# Side-chain swaps in a nanobody against ribosomal protein uS17

The target was small ribosomal subunit protein uS17.

Target sequence: MTARNIGIEAKPPEKECNDPKCAWHGKLPVRKKTFIGKVVSARPFKTVVVEREFLHYIPKYERYEKRKSKLYAHNPECINAKEGDIVKIAECRKLSKLKAFVVIEKI

Starting nanobody, numbered sequentially along its chain: QVQLVESGGGLVQAGGSLRLSCAASGFPGSPNYMAWYRQAPGKEREWVAAILIGHGIIKYADSVKGRFTISRDNAKNTVYLQMNSLKPEDTAVYYCYVNYGYNYWGQGTQVTVSA

Structure prediction before any mutation:
């Protein structure tokens, strides 16, 4: 099955899959909101934890503080992101209790 | 008002160098990902190099490794692409890209490498 148009500018994966929760090869609609971050865990079944790290300025101390956020994303087999990879994830409907994103691109 | 302003493009002979700049402004916070893409006539836009700012991770496309260097001015939201040992196949419009909830693109700067 060739990758469909997902409405977001991103490079489709070269591999194909039959995952219904894949944005490219399944039927899962994605929203335009995307984030890029580092995969810090890929241990859960077809799921990655993606971390974004920011510098937050604290005027009182005239210093920057590192801030982190973690997002859970579905990891379709055609992308199969691994711990350490940089990925683009897209917002979608809630797939499970904590998972409302899907990996659309491995950078 | 988000703005990405590229500069530094031009005409150069093969083996030469150019330095591209991209100044990002108008974002309500600091973007954590900035990248360069390029598009040659009749081809798809392709990824060239990127920096994941918070984590400090830098990546390059295989076609430019060892020749191009991406860097960032820590005091500004400005990213640079130092392009050395340029080849005619590097001829393209180079685009700055920022991810900040959405895809943000600059207008592009033309790089032409003559034989």
């Amino acid at each position: 099955m060739t990758a469909r148009n997902i409405g977001i500018e991103a490079k489709p994966p070269e591999k194909e899959c039959n995952d219904p929760k894949c944005a490219w090869h399944g039927k899962l609609p994605v929203r335009k909101k995307t984030f890029i971050g580092k995969v810090v865990s890929a241990r859960p079944f077809k799921t990655v934890v993606v971390e974004r790290e920011f510098l937050h300025y604290i005027p009182k101390y005239e210093r920057y503080e590192k801030r982190k956020s973690k997002l859970y994303a579905h990891n379709p087999e055609c992308i199969n992101a691994k711990e350490g990879d940089i990925v683009k994830i897209a917002e979608c409907r809630k797939l499970s209790k904590l998972k409302a994103f899907v990996v659309i691109e491995k950078i | 008002q988000v703005q990405l302003v590229e500069s530094g493009g031009g005409l150069v002979q093969a083996g030469g160098s150019l330095r591209l700049s991209c100044a990002a402004s108008g974002f309500p916070g600091s973007p954590n990902y900035m990248a360069w893409y390029r598009q040659a006539p009749g081809k798809e836009r392709e990824w060239v190099a990127a920096i994941l700012i918070g984590h400090g991770i830098i990546k390059y496309a295989d076609s430019v490794k060892g020749r191009f260097t991406i860097s960032r001015d820590n005091a500004k939201n400005t990213v640079y692409l130092q392009m050395n040992s340029l080849k005619p196949e590097d001829t393209a419009v180079y685009y700055c890209y920022v991810n900040y909830g959405y895809n943000y693109w600059g207008q592009g700067t033309q790089v032409t490498v003559s034989a």

All structures and binding outcomes here were predicted by computation, and none was measured in an experiment.

## Y33V + I57D + Y102F

The binder's Y33 (CDR1) lay against target I36 and I107, its I57 (CDR2) against target K38 and I86, and its Y102 (CDR3) against target K32. Swapping all three was predicted to diminish binding sharply. The variant could not be placed reliably on the target. A smaller residue at 33 and a charge beside target I86 may both have cost hydrophobic contact.

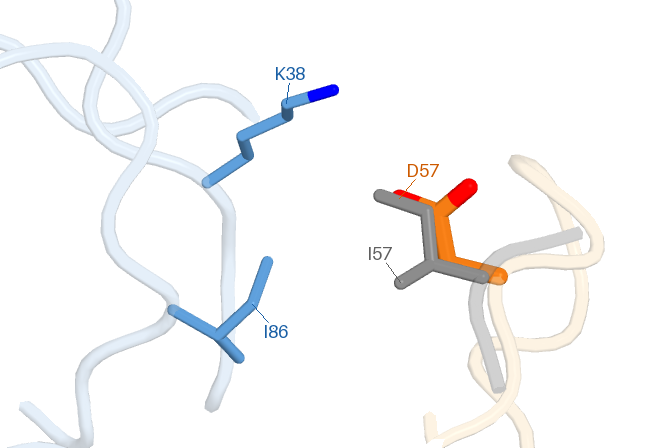
I57D near target K38 and I86, with the old side chain gray, the new one orange and target residues blue. Only one of the repeated predictions is pictured each time, with dashes for its possible hydrogen bonds; a bond that most other predictions lack is treated as absent in the text.

## N32D + G101F + N103D

In CDR1, N32 hydrogen-bonded to the target's I36 backbone and touched its F54. In CDR3, G101 shared a backbone hydrogen bond with target T34, while N103 bonded to target K88 and the E9 backbone. Computed binding went up, and this variant became the parent.

The binder's F101 kept the backbone bond and added contact with target F35, D103 formed a salt bridge with target K88 and a hydrogen bond to T34, and D32 only grazed target E53. Aromatic packing and charge pairing plausibly outweighed the lost contacts, though no swap was tested alone.

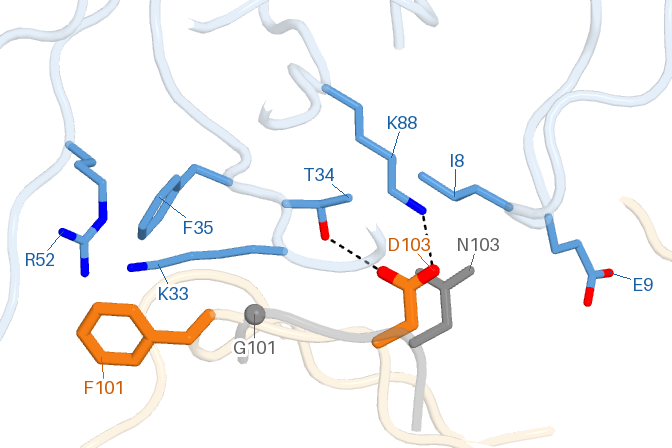
G101F + N103D with target residues including T34, F35 and K88.

## S30D + I57L + N99R

The binder's S30 (CDR1) touched target L55, and its I57 now only brushed target K38 and I86. N99 (CDR3) hydrogen-bonded to target T34 and I36 and lay against F35 and I36. The swaps were predicted to destabilize the complex severely, leaving no dependable binding mode. Arginine may have been too long to reproduce asparagine's close bonds to the target strand.

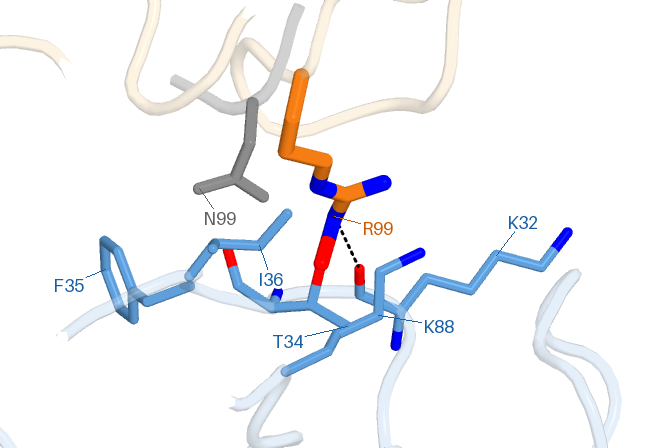
N99R with target T34, F35, I36 and their neighbors.

## Y33T + G54Y + Y97W

The binder's Y33 spanned target I36 and I107, G54 (CDR2) skimmed target E53, and Y97 (CDR3) rested on target I36. Computed binding fell steeply. T33 and W97 both touched target I36, but T33 missed I107. Although the new Y54 reached target E53, F54 and L55, the binder's L52 lost target G37, and its H55 lost target K38 and a hydrogen bond to E51. The added bulk may have displaced CDR2.

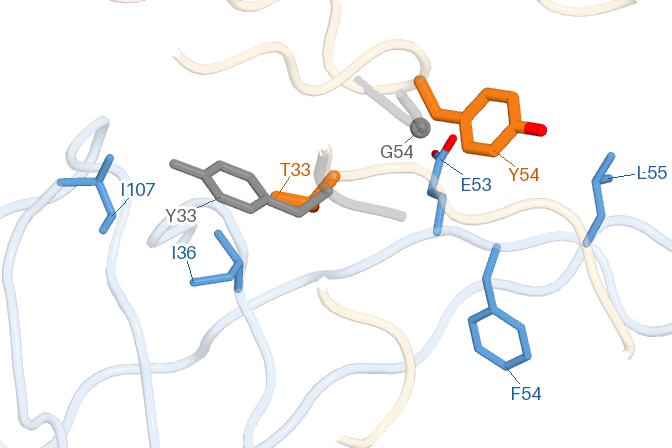
G54Y + Y33T with target I36, E53, F54, L55 and I107.

## Y100H

Y100, in the binder's CDR3, had no lasting contact with the target. Histidine left predicted binding essentially unchanged, and the parent was kept. H100 made no stable contact either, which probably explained the tolerance. The binder's Y33 lost target I107, and its H55 traded the hydrogen bond to target E51 for contact with E53, so neither lost contact appeared indispensable.

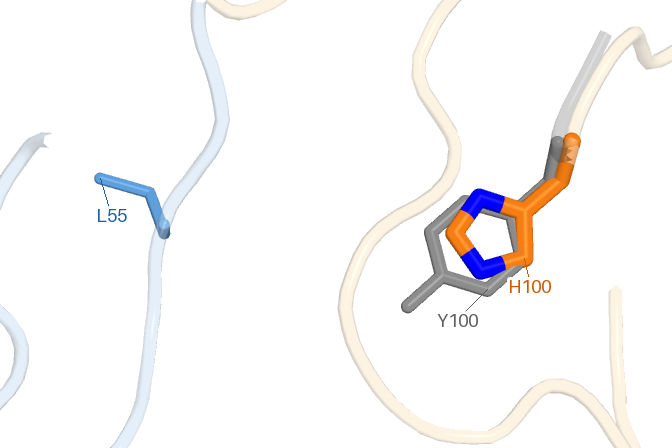
Y100H near target L55.

## G29S + S30P

In CDR1, G29 had no consistent partner and S30 lay against target L55. The pair was predicted to boost binding and was carried forward. P30 retained that contact, while S29 lightly touched target L55 and Y64. With so little new contact, a stiffer loop was a possible explanation, since both removing glycine and adding proline restrict the backbone.

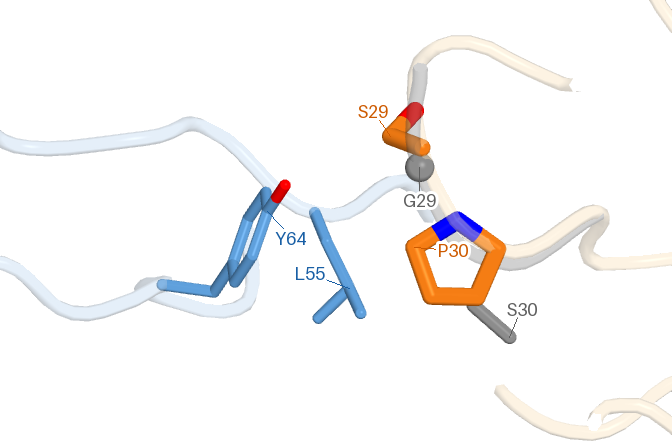
G29S + S30P beside target L55 and Y64.

## Y33D + Y97D + Y102V

Of these binder tyrosines, Y33 covered target I36 and I107, Y97 also met I36, and Y102 lay along target K32 and K33. Computed binding dropped drastically, and no trustworthy complex emerged. Carboxylates are costly to bury, so placing them around the hydrophobic target I36 was a likely cause.

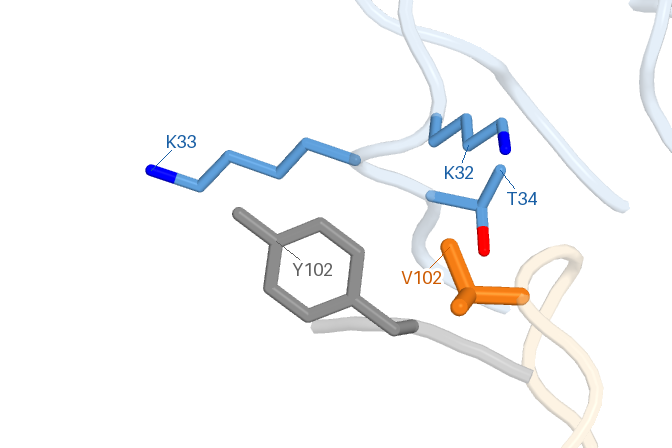
Y102V, overlaid on the parent's pose, near target K32, K33 and T34.

## L52W + D103N

The binder's L52 (CDR2) sat over target G37, and its D103 paired with target K88. This variant was predicted to destabilize the complex greatly. W52 extended to target K38 and R52, while N103 made neutral hydrogen bonds to target K88 and the E9 backbone. Elsewhere, the binder's H55 lost target K38, Y97 lost target I36, and N99 lost its bond to the target's T34 backbone. Crowding by tryptophan, the missing salt bridge or both could have been responsible.

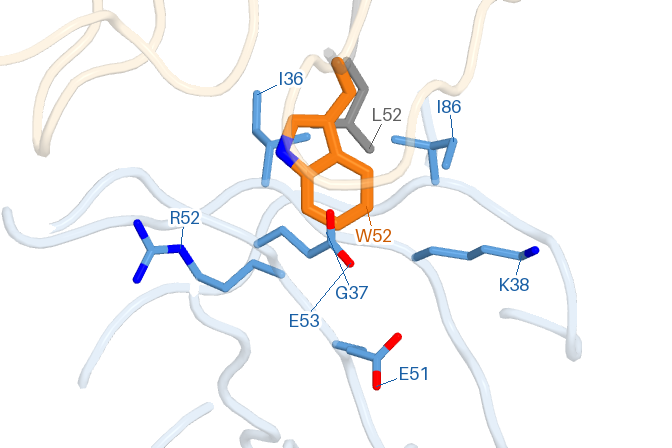
L52W with target G37, K38, R52 and surrounding residues.

## P30F + F101R

The binder's P30 touched target L55, and its F101 lay against target K33 and F35 while bonding to the T34 backbone. A large loss of binding was predicted. F30 gained a backbone hydrogen bond with target L55 and contact with Y64. R101 kept the T34 bond and F35 contact but brought a positive charge close to target K33. That repulsion, perhaps with the loss of proline's rigidity, may have outweighed the gains.

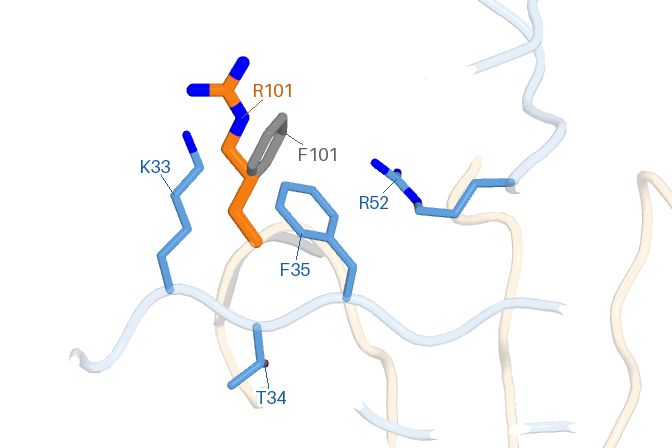
F101R with target K33, T34, F35 and R52.

## Y33G + N99S + F101I

All three binder residues met the same target strand: Y33 at I36 (as well as I107), N99 along T34 to I36, and F101 from K33 to F35. Computed binding went down dramatically, and the model found no convincing placement. Each swap shrank a side chain, probably leaving too little to hold the strand.

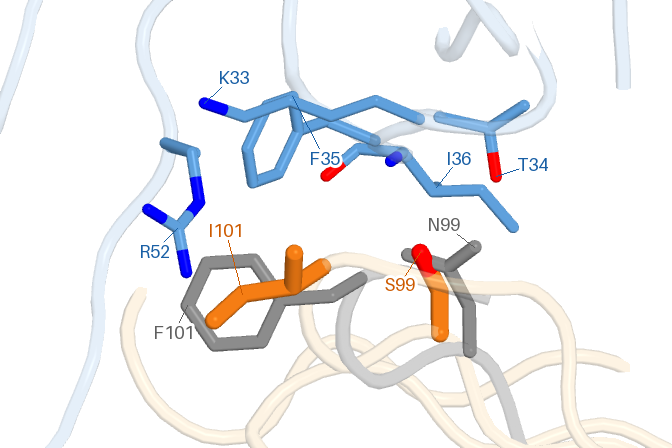
N99S + F101I along target K33, T34, F35 and I36.

## Y33S + K59F

The binder's Y33 rested on target I36 and I107, and K59 (CDR2) hydrogen-bonded to that I107's backbone. These swaps were predicted to diminish binding. S33 scarcely reached target I36, while F59 gave up the hydrogen bond to lie against target I86 and I107. The binder's D32 gained a salt bridge with target R52, but its H55 lost target K38 and the bond to E51. Phenylalanine may have partly replaced the lost hydrophobic cover.

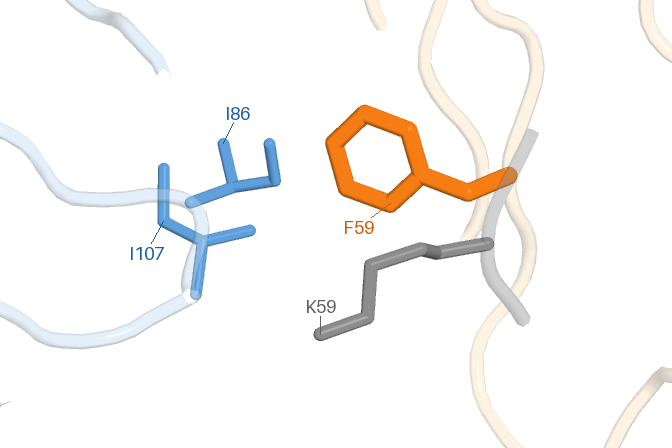
K59F beside target I86 and I107.

## Y102T

The binder's Y102 lay along target K32 and K33. Threonine was predicted to stabilize the complex, making this variant the new parent. T102 hydrogen-bonded to the target's K32 backbone, with no contact changes elsewhere. A short polar residue seemed to suit this spot better than a ring resting on flexible lysines. The earlier phenylalanine and valine lacked a hydroxyl, but their accompanying swaps prevented a fair comparison.

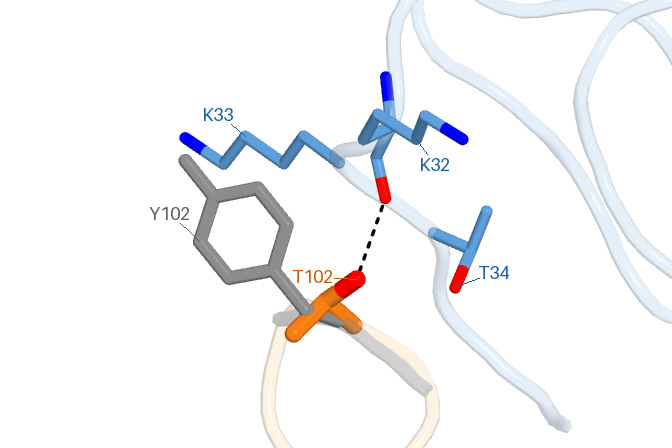
Y102T with target K32, K33 and T34.

## P30L

In CDR1, P30 sat against target L55. With leucine there, computed binding went down. L30 kept that contact and added target Y64, so contacts alone did not explain the decline. Together with the earlier phenylalanine variant, this suggested that proline's backbone constraint mattered more than extra hydrophobic surface.

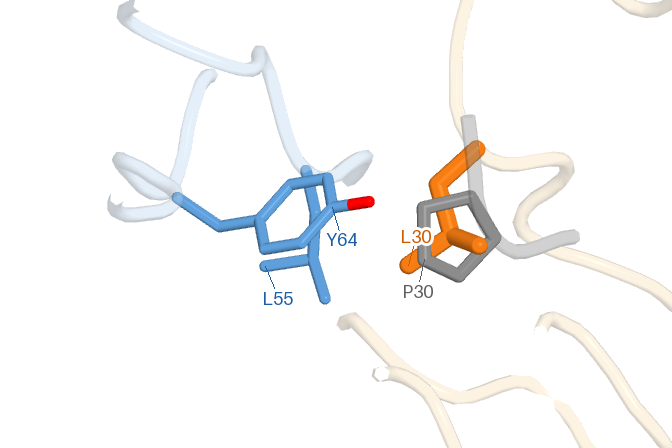
P30L next to target L55 and Y64.

## P28V + Y33W + N99Y

The backbone of binder P28 (CDR1) hydrogen-bonded to target Y64, Y33 covered target I36 and I107, and N99 bonded to target T34 and I36. The combination was predicted to diminish binding severely and gave no credible arrangement of the chains. Larger rings may have crowded target I36, and tyrosine could hardly mimic asparagine's compact amide.

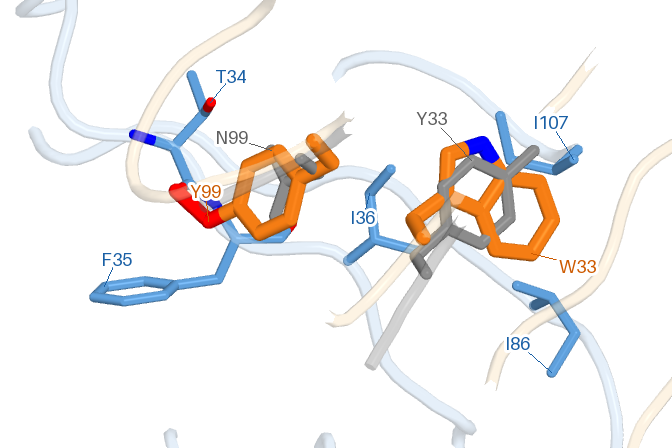
N99Y + Y33W with target T34, F35, I36, I86 and I107.

## Y33D + L52I + Y97S

The binder's Y33 and Y97 both touched target I36, with Y33 also reaching I107, while its L52 covered target G37. Computed binding plunged, and the nanobody's position became uncertain. Stripping both rings from target I36 again seemed a likely cause, leaving the effect of isoleucine unresolved.

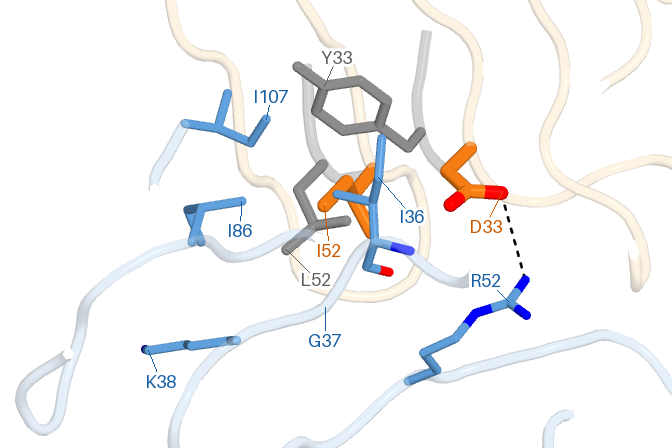
L52I + Y33D with target residues including I36, G37 and I107.

## G54N + N99D

The binder's G54 made glancing contact with target E53, and its N99 bonded to the target's T34 side chain and the T34 and I36 backbones. The pair was predicted to destabilize the complex substantially. D99 kept the I36 bond but lost its hold on T34, consistent with aspartate lacking a side-chain hydrogen-bond donor. N54 bonded to target E53, yet the binder's L52 lost target G37 and its H55 lost target E51. That echoed the earlier G54Y variant, hinting that a side chain here shifted CDR2.

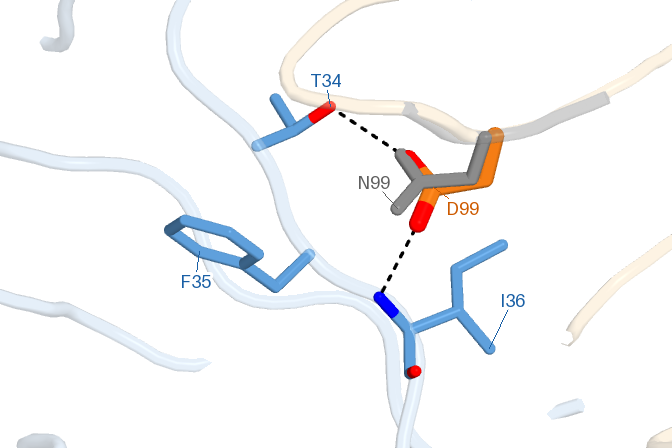
N99D beside target T34, F35 and I36.

## Y33S + L52F

The binder's Y33 bridged target I36 and I107, and its L52 sat on target G37. Computed binding went down by a wide margin. S33 hardly touched target I36, F52 met target I36 and I86 instead of G37, and the binder's H55 lost its bond to target E51. The ring at 52 apparently could not make up for the one removed at 33, and may itself have fitted poorly.

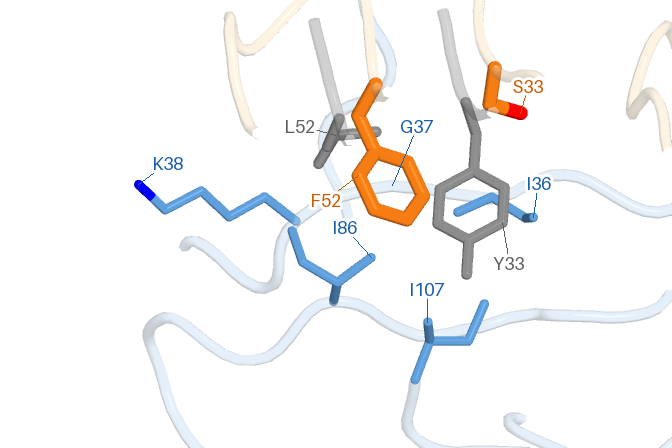
L52F + Y33S with target I36, G37, K38, I86 and I107.

## L52A

In CDR2, L52 covered target G37. Shortening it to alanine was predicted to diminish binding. A52 made no sustained contact, the binder's Y33 lost target I107, and its N99 lost the bond to the target's I36 backbone. Leucine probably filled the space above the target glycine and steadied neighboring contacts.

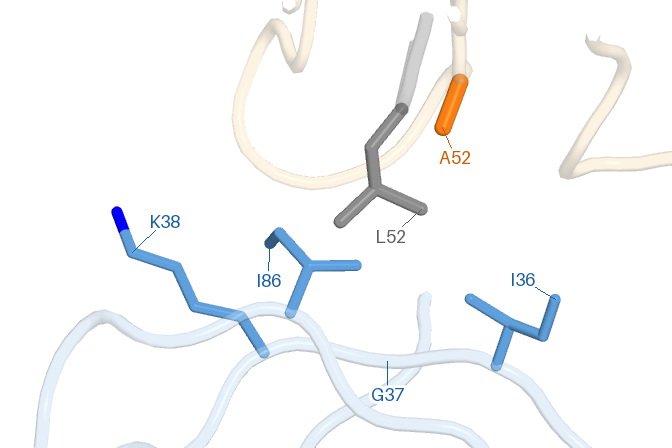
L52A with target I36, G37, K38 and I86.

## The best design and what the predictions favored

The best design carried G29S + S30P + N32D + G101F + Y102T + N103D. It was predicted to bind far more strongly than the starting nanobody, with a confidently modelled interface.

Final sequence: QVQLVESGGGLVQAGGSLRLSCAASGFPSPPDYMAWYRQAPGKEREWVAAILIGHGIIKYADSVKGRFTISRDNAKNTVYLQMNSLKPEDTAVYYCYVNYFTDYWGQGTQVTVSA

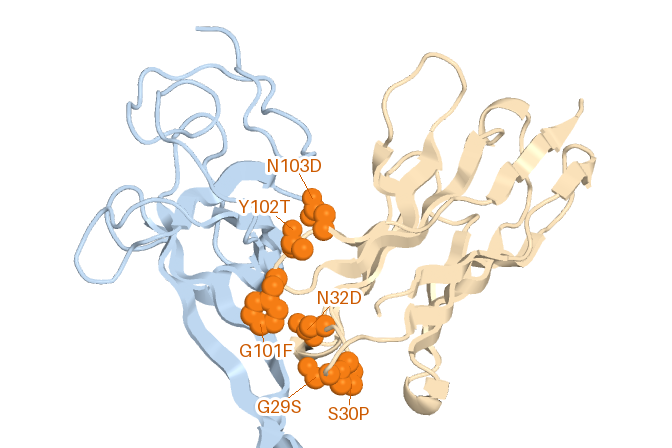
The final complex, with the target pale blue, the binder pale orange and side chains that differ from the start as orange spheres.

The predictions favored a binder that followed the target from K32 to G37 with backbone hydrogen bonds and closely fitted side chains. In CDR3, that meant an amide at N99 for target T34 and I36, an aromatic at F101 against target F35, a short polar T102 at the target's K32 backbone, and an acidic D103 opposite target K88. The binder's Y33 and Y97 covered target I36, and its medium-sized L52 covered target G37. In CDR1, P30 was preferred against target L55, with S29 beside target Y64.

Around this core, binder H55 met target K38 and E51, I57 met target K38 and I86, and K59 and framework W47 met target I107. Framework R45 paired with target E9. Binder position 100 tolerated histidine, and D32 remained a doubtful choice because it ended up near the like charge of target E53.

Single swaps supported T102, P30 and L52 most directly. Every variant altering binder Y33, Y97 or N99 had lower computed binding, though always with other swaps present. With that caveat, the predictions argued against burying charge around target I36, putting a positive residue beside target K33, and enlarging binder positions 52 or 54.